How can a small helical protein grip a β-sheet whose exposed aromatic rings lie among charged groups and glycine-rich loops? That is the problem posed by this target, a bacterial protein containing a cold-shock domain (CSD).

Target sequence: MQRQKGVVSYFNERKGFGFLRDQEGRDVFVHFAEIQREGFQTLAPGEDVLFDYAEEGQGLRAVNVEVPQARPSLRRP

Starting binder: SEEELRRIRKMKRILERFLEGEEEDKEDAEEVEEEIEELPDTDNPDSLLQMLIDAAYDVAQQYLEGEIDYETLKRRFRAILNVLRDLEEELQ

Here is the predicted structure of the unmutated complex.
């Protein structure tokens, strides 16, 4: 299945939840336990993410949230 | 549990009433915040239900403090409401 694309719109690091904006303009709830990131399971506003909906067409909750690995940019000495 | 279902249903009613409104009114967001403050404390502060309640409170505060606009408030309440509905179905 193809992953969904979204952007982090809000994340409360203390309480461990936030919202993603999906490509349809909806807000999608995210629980910290769904964040697939080494170290701290947090997100920053503005980050691009990939995720799955917990239930298709309902629930508006994200699972398996990951931040795509940034590709190395061409360096300018 | 019966208490968890009662809290879910109370939160559903709070958010449903807000979302049924047709015009922006700050007093409606203040009412959501007040009703959440009146909920009894929970023995399960790390539950998904408590996180959804905390999220609704945070979103209302963000709107009242001018950090988000009314459309963002509605989108986030809609998301929370949908997850509450899913949680209710699991517990019935």
């Amino acid at each position: 299945m193809q992953r969904q694309k979204g952007v982090v719109s809000y994340f409360n690091e203390r309480k461990g939840f936030g919202f993603l904006r999906d490509q349809e303009g909806r807000d999608v709830f995210v629980h910290f336990a769904e964040i697939q990131r080494e170290g701290f399971q947090t997100l920053a506003p503005g980050e691009d993410v990939l995720f799955d909906y917990a239930e298709e067409g309902q629930g508006l909750r994200a699972v398996n949230v990951e931040v795509p690995q940034a590709r190395p940019s061409l360096r300018r000495p | 549990s019966e208490e968890e279902l009662r809290r879910i249903r109370k939160m559903k009613r709070i958010l449903e009433r807000f979302l049924e409104g047709e015009e922006e009114d700050k007093e409606d967001a203040e009412e959501v915040e007040e009703e959440i403050e009146e909920l009894p404390d929970t023995d399960n502060p790390d539950s998904l239900l408590q996180m959804l309640i905390d999220a609704a409170y945070d979103v209302a505060q963000q709107y009242l403090e001018g950090e988000i606009d009314y459309e963002t408030l509605k989108r986030r309440f809609r998301a929370i409401l949908n997850v509450l509905r899913d949680l209710e179905e699991e517990l019935q």

The binder faces the sheet with helices 3 and 4. All structures here are computed, as is every verdict on whether a change helps, harms or preserves binding.

## Two acidic side chains

What does V59E/R75D do to the starting design? It is predicted to weaken binding sharply, leaving no reliable bound structure. Binder V59 rests on target F19, and binder R75 forms a salt bridge with target D27. Burying a charge against the ring or confronting D27 with another acid could each be costly.

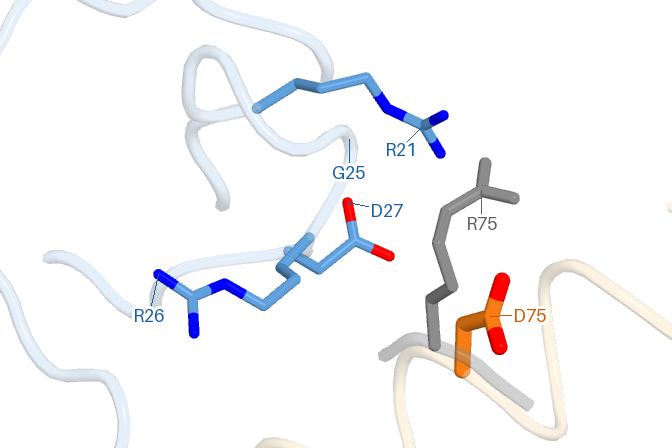
R75D is shown near target R21 and D27, with the old side chain gray, the new one orange and target residues blue. These views use one predicted model apiece and draw its polar contacts as dashes; the text follows the consensus of the predictions, so the two can differ.

## Smaller polar residues

Does V59S/R76N fare differently? Again the modelled interaction gets much weaker, and the binder's placement is uncertain. Binder R76 lies against target Y10 and F19 while pairing with D27. Asparagine has neither that reach nor that charge, though V59S may share the blame.

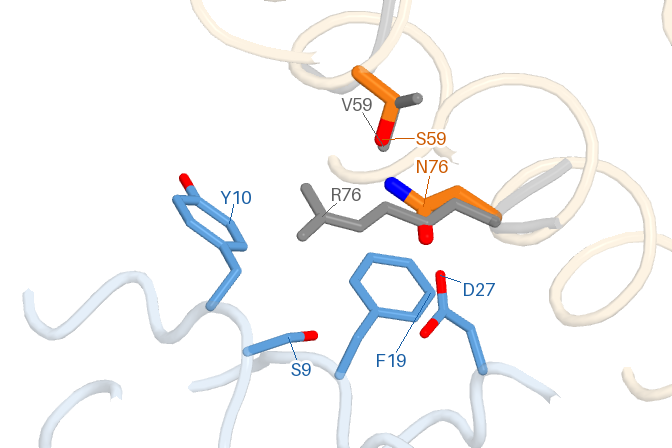
R76N/V59S is laid onto the earlier design's pose, near target Y10, F19 and D27.

## Serine with another partner

What about E16R/V59S? The pair is predicted to be tolerated. Binder position 16, on helix 1, has no lasting target contact either way. S59 only grazes target F19, but binder A55 now meets that ring. This points to R76N as the previous variant's likelier problem, although R76 loses its salt bridge here without evident cost. The starting design remains the running best.

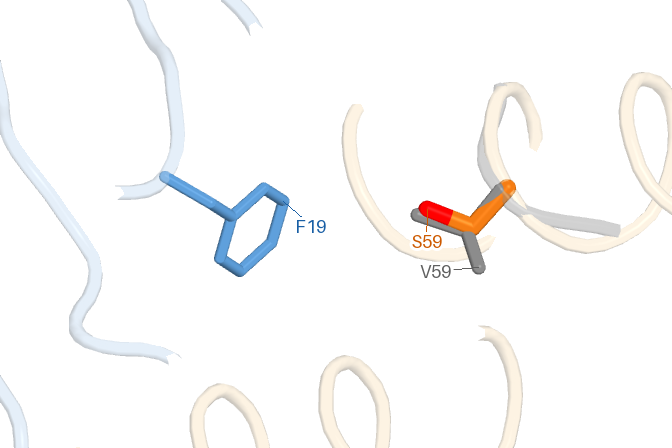
V59S is shown beside target F19.

## Early in helix 3

How does the binder take L48A/M51K? Predicted binding falls steeply. A48 gives up leucine's faint contact with target F29. Binder M51 lies against target H31 and F32, whereas K51 keeps H31, loses F32 and hydrogen-bonds to the target's K15 backbone. Lost nonpolar contact is a plausible cause, but the two changes cannot be separated.

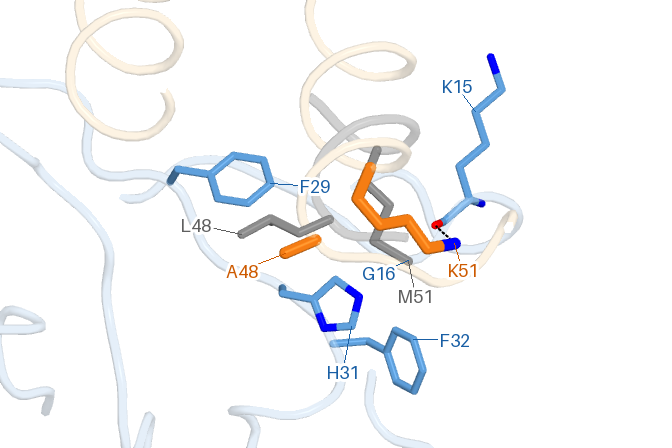
M51K/L48A is shown with target K15, F29, H31 and F32.

## Tryptophan at 55

Can helix 3 accommodate A55W? The change is predicted to be severely damaging, and no convincing complex emerges. Binder A55 sets its methyl group against target F17, where an indole probably has no room.

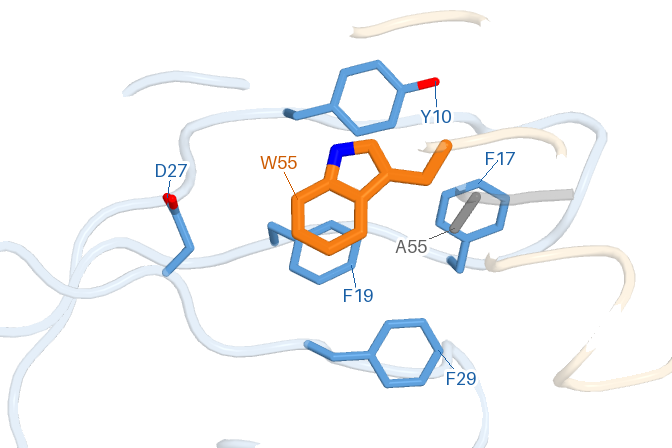
A55W is shown among target Y10, F17, F19 and F29.

## Moving an arginine

What if helix 4 carries R75Q/A79R? The modelled interaction gets far weaker, with no dependable binding geometry. Q75 cannot form a salt bridge with target D27, and R79 puts a long, charged group where alanine meets target F19. Either could be responsible.

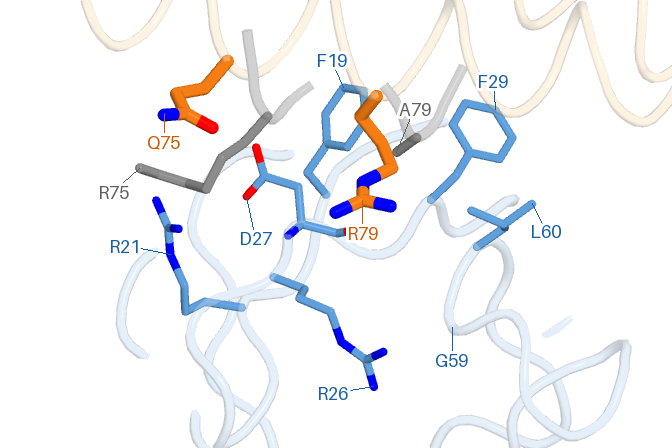
A79R/R75Q is shown near target F19, D27 and F29.

## Arginine at 55

Is the more flexible A55R any different from tryptophan? It too is predicted to diminish binding greatly, and the binder finds no clear placement. Arginine can stack on aromatic rings, but both results suggest that the space over target F17 suits only a small residue.

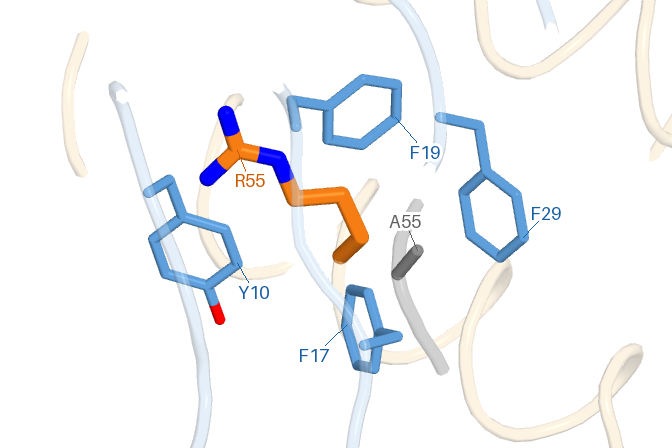
A55R is shown with target Y10, F17, F19 and F29.

## Methionine at 79

How does A79M fare? Predicted binding holds about level, so the change is not kept. M79 retains target F19 and reaches F29, while binder I80 loses F19 and binder R76 loses target Y10. The gains and losses may simply cancel.

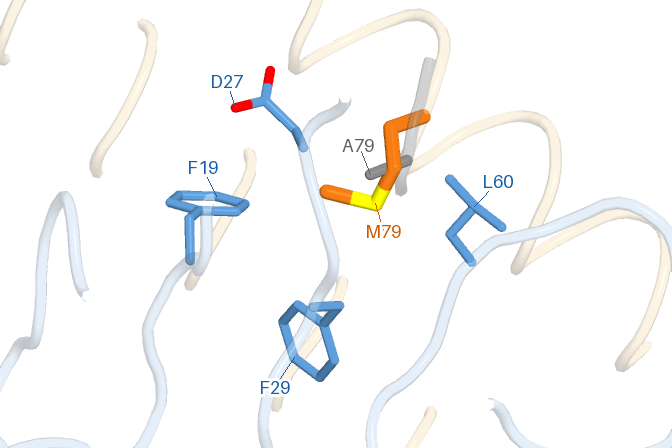
A79M is shown near target F19 and F29.

## A longer acid

Does the extra methylene of D58E matter? Yes, it is predicted to strengthen binding. Binder D58 hydrogen-bonds to target N12, pairs with K15 and touches F17. E58 gives up the salt bridge but keeps N12 and F17, and it both packs against and hydrogen-bonds to Y10. That reach appears to outweigh the lost charge pair. This variant becomes the running best.

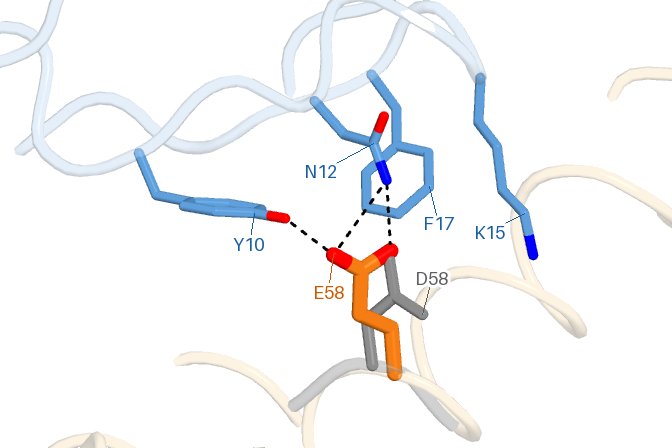
D58E is shown with target Y10, N12, K15 and F17.

## Lysine at 50

What does Q50K add to the running best? The modelled interaction is essentially unchanged. Neither side chain makes lasting contact from this helix 3 position, and the change is set aside.

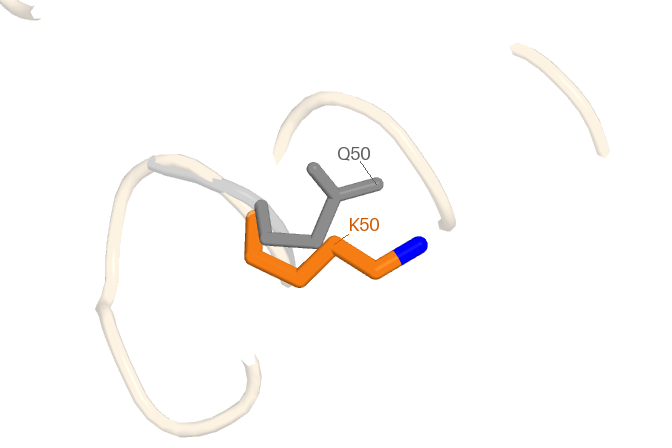
Q50K is shown with no target residue close enough to draw.

## Toward the target's loop

Would L48A/N82E help? It is predicted to weaken binding. A48 loses light contacts with target F29 and H31. On helix 4, E82 presses against target G57, Q58 and L60, a loop that N82 only brushes. The added contact does not explain the decline, and neither change is isolated.

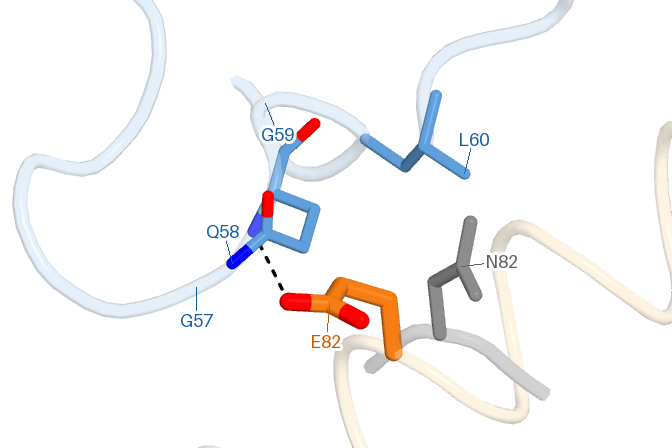
N82E is shown beside the target loop from G57 to L60.

## Histidine at 48

What about L48H alone? It is predicted to be tolerated, without a gain, and is not carried forward. Leucine skims target F29 and H31, and histidine skims only H31, consistent with a position at the rim.

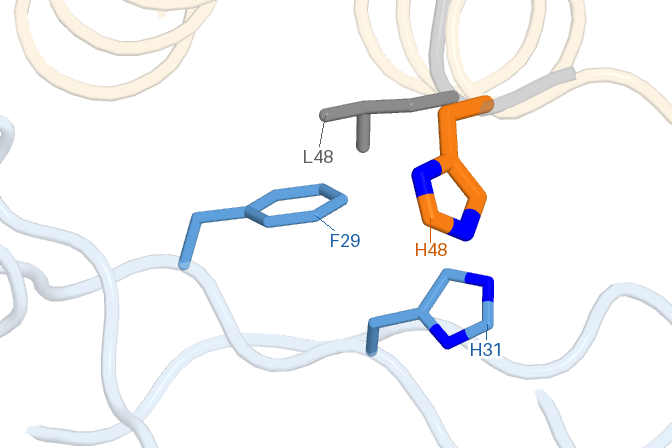
L48H is shown near target F29 and H31.

## A change on each helix

How does Q62M/N82S compare? The pair is predicted to boost binding. Binder M62 replaces glutamine's hydrogen bond to target Y10 with nonpolar packing. Binder S82 sits against target G59 and hydrogen-bonds to the L60 backbone, while binder L48 gains target R61. Both new side chains seem well matched, but neither can take sole credit. They join D58E in the running best.

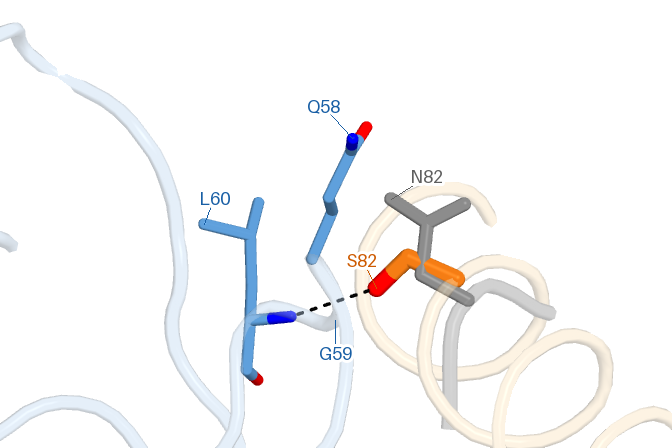
N82S is shown with target Q58, G59 and L60.

## Histidine at 75

Can R75H stand in for arginine? The modelled interaction gets weaker. H75 still touches target D27 but forms no salt bridge, and binder R76 loses its hydrogen bond to target S9. The charge pair seems worth having, even with the target's positive R21 nearby.

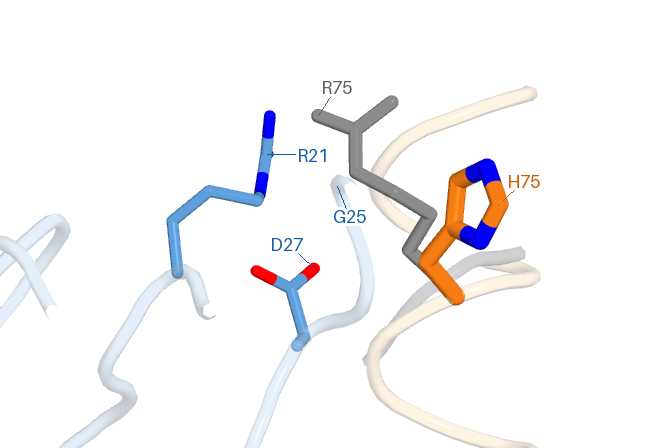
R75H is shown near target R21, G25 and D27.

## Tyrosine at 83

What does V83Y bring to helix 4? It is predicted to diminish binding. Y83 keeps valine's contact with target R61, adds a hydrogen bond to it and reaches F29. However, binder S82 and D86 lose contacts with target G59, and binder L48 loses R61. The larger ring may be displacing its neighbours.

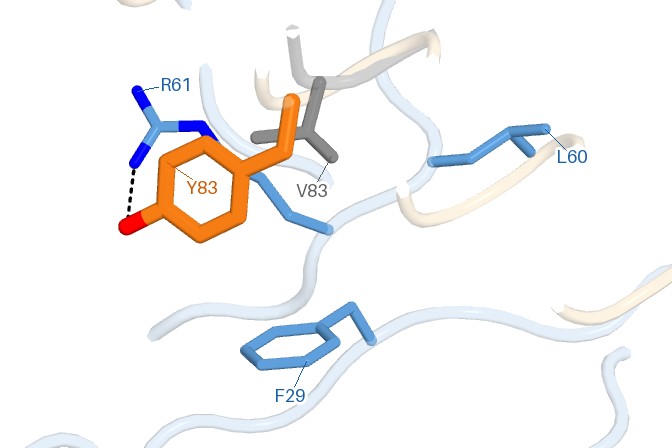
V83Y is shown with target F29, L60 and R61.

## Leucine and serine

And V59L/R76S? The pair is predicted to be very damaging. Binder L59 keeps target F19 and adds Y10. Binder S76 touches F19 and hydrogen-bonds to D27, but loses the salt bridge and the contacts with target S9 and Y10. As with R76N, losing arginine is the likelier cause, though leucine may contribute.

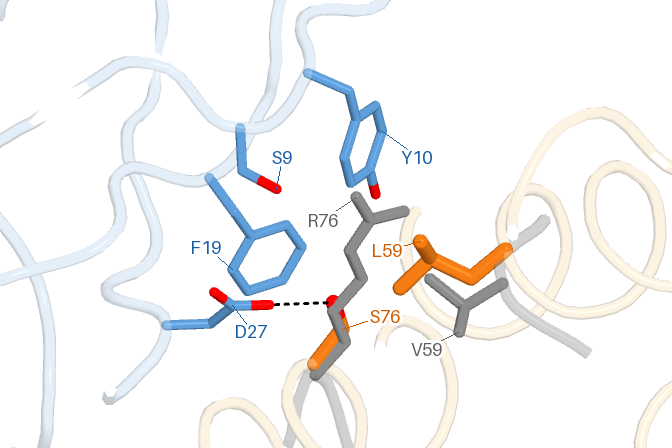
R76S/V59L is shown with target S9, Y10, F19 and D27.

## What this target wants

The best design overall carries D58E/Q62M/N82S and is predicted to bind far more strongly than the start, with a confidently modelled interface.

Final binder: SEEELRRIRKMKRILERFLEGEEEDKEDAEEVEEEIEELPDTDNPDSLLQMLIDAAYEVAQMYLEGEIDYETLKRRFRAILSVLRDLEEELQ

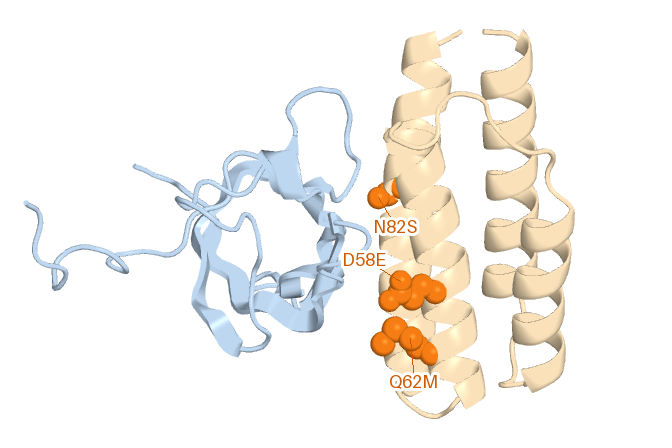
The final complex shows the target in pale blue, the binder in pale orange and the changed side chains as orange spheres.

The predictions favor nonpolar cover for the target's rings: binder M51 on H31 and F32, L52 on F29, a small A55 on F17, and V59, A79 and I80 around F19. Around that core, they favor binder E58 reaching target Y10 and N12, and arginines at 75 and 76 facing target D27. They also favor, as a pair, binder M62 on target Y10 and S82 against the loop backbone.

They argue against bulk at binder positions 55 and 83 and against replacing either arginine. New charges at 51, 59 or 79 are suspect, though each appears only alongside another change. Extra contacts do not guarantee better predicted binding, so check what a new side chain costs its neighbours.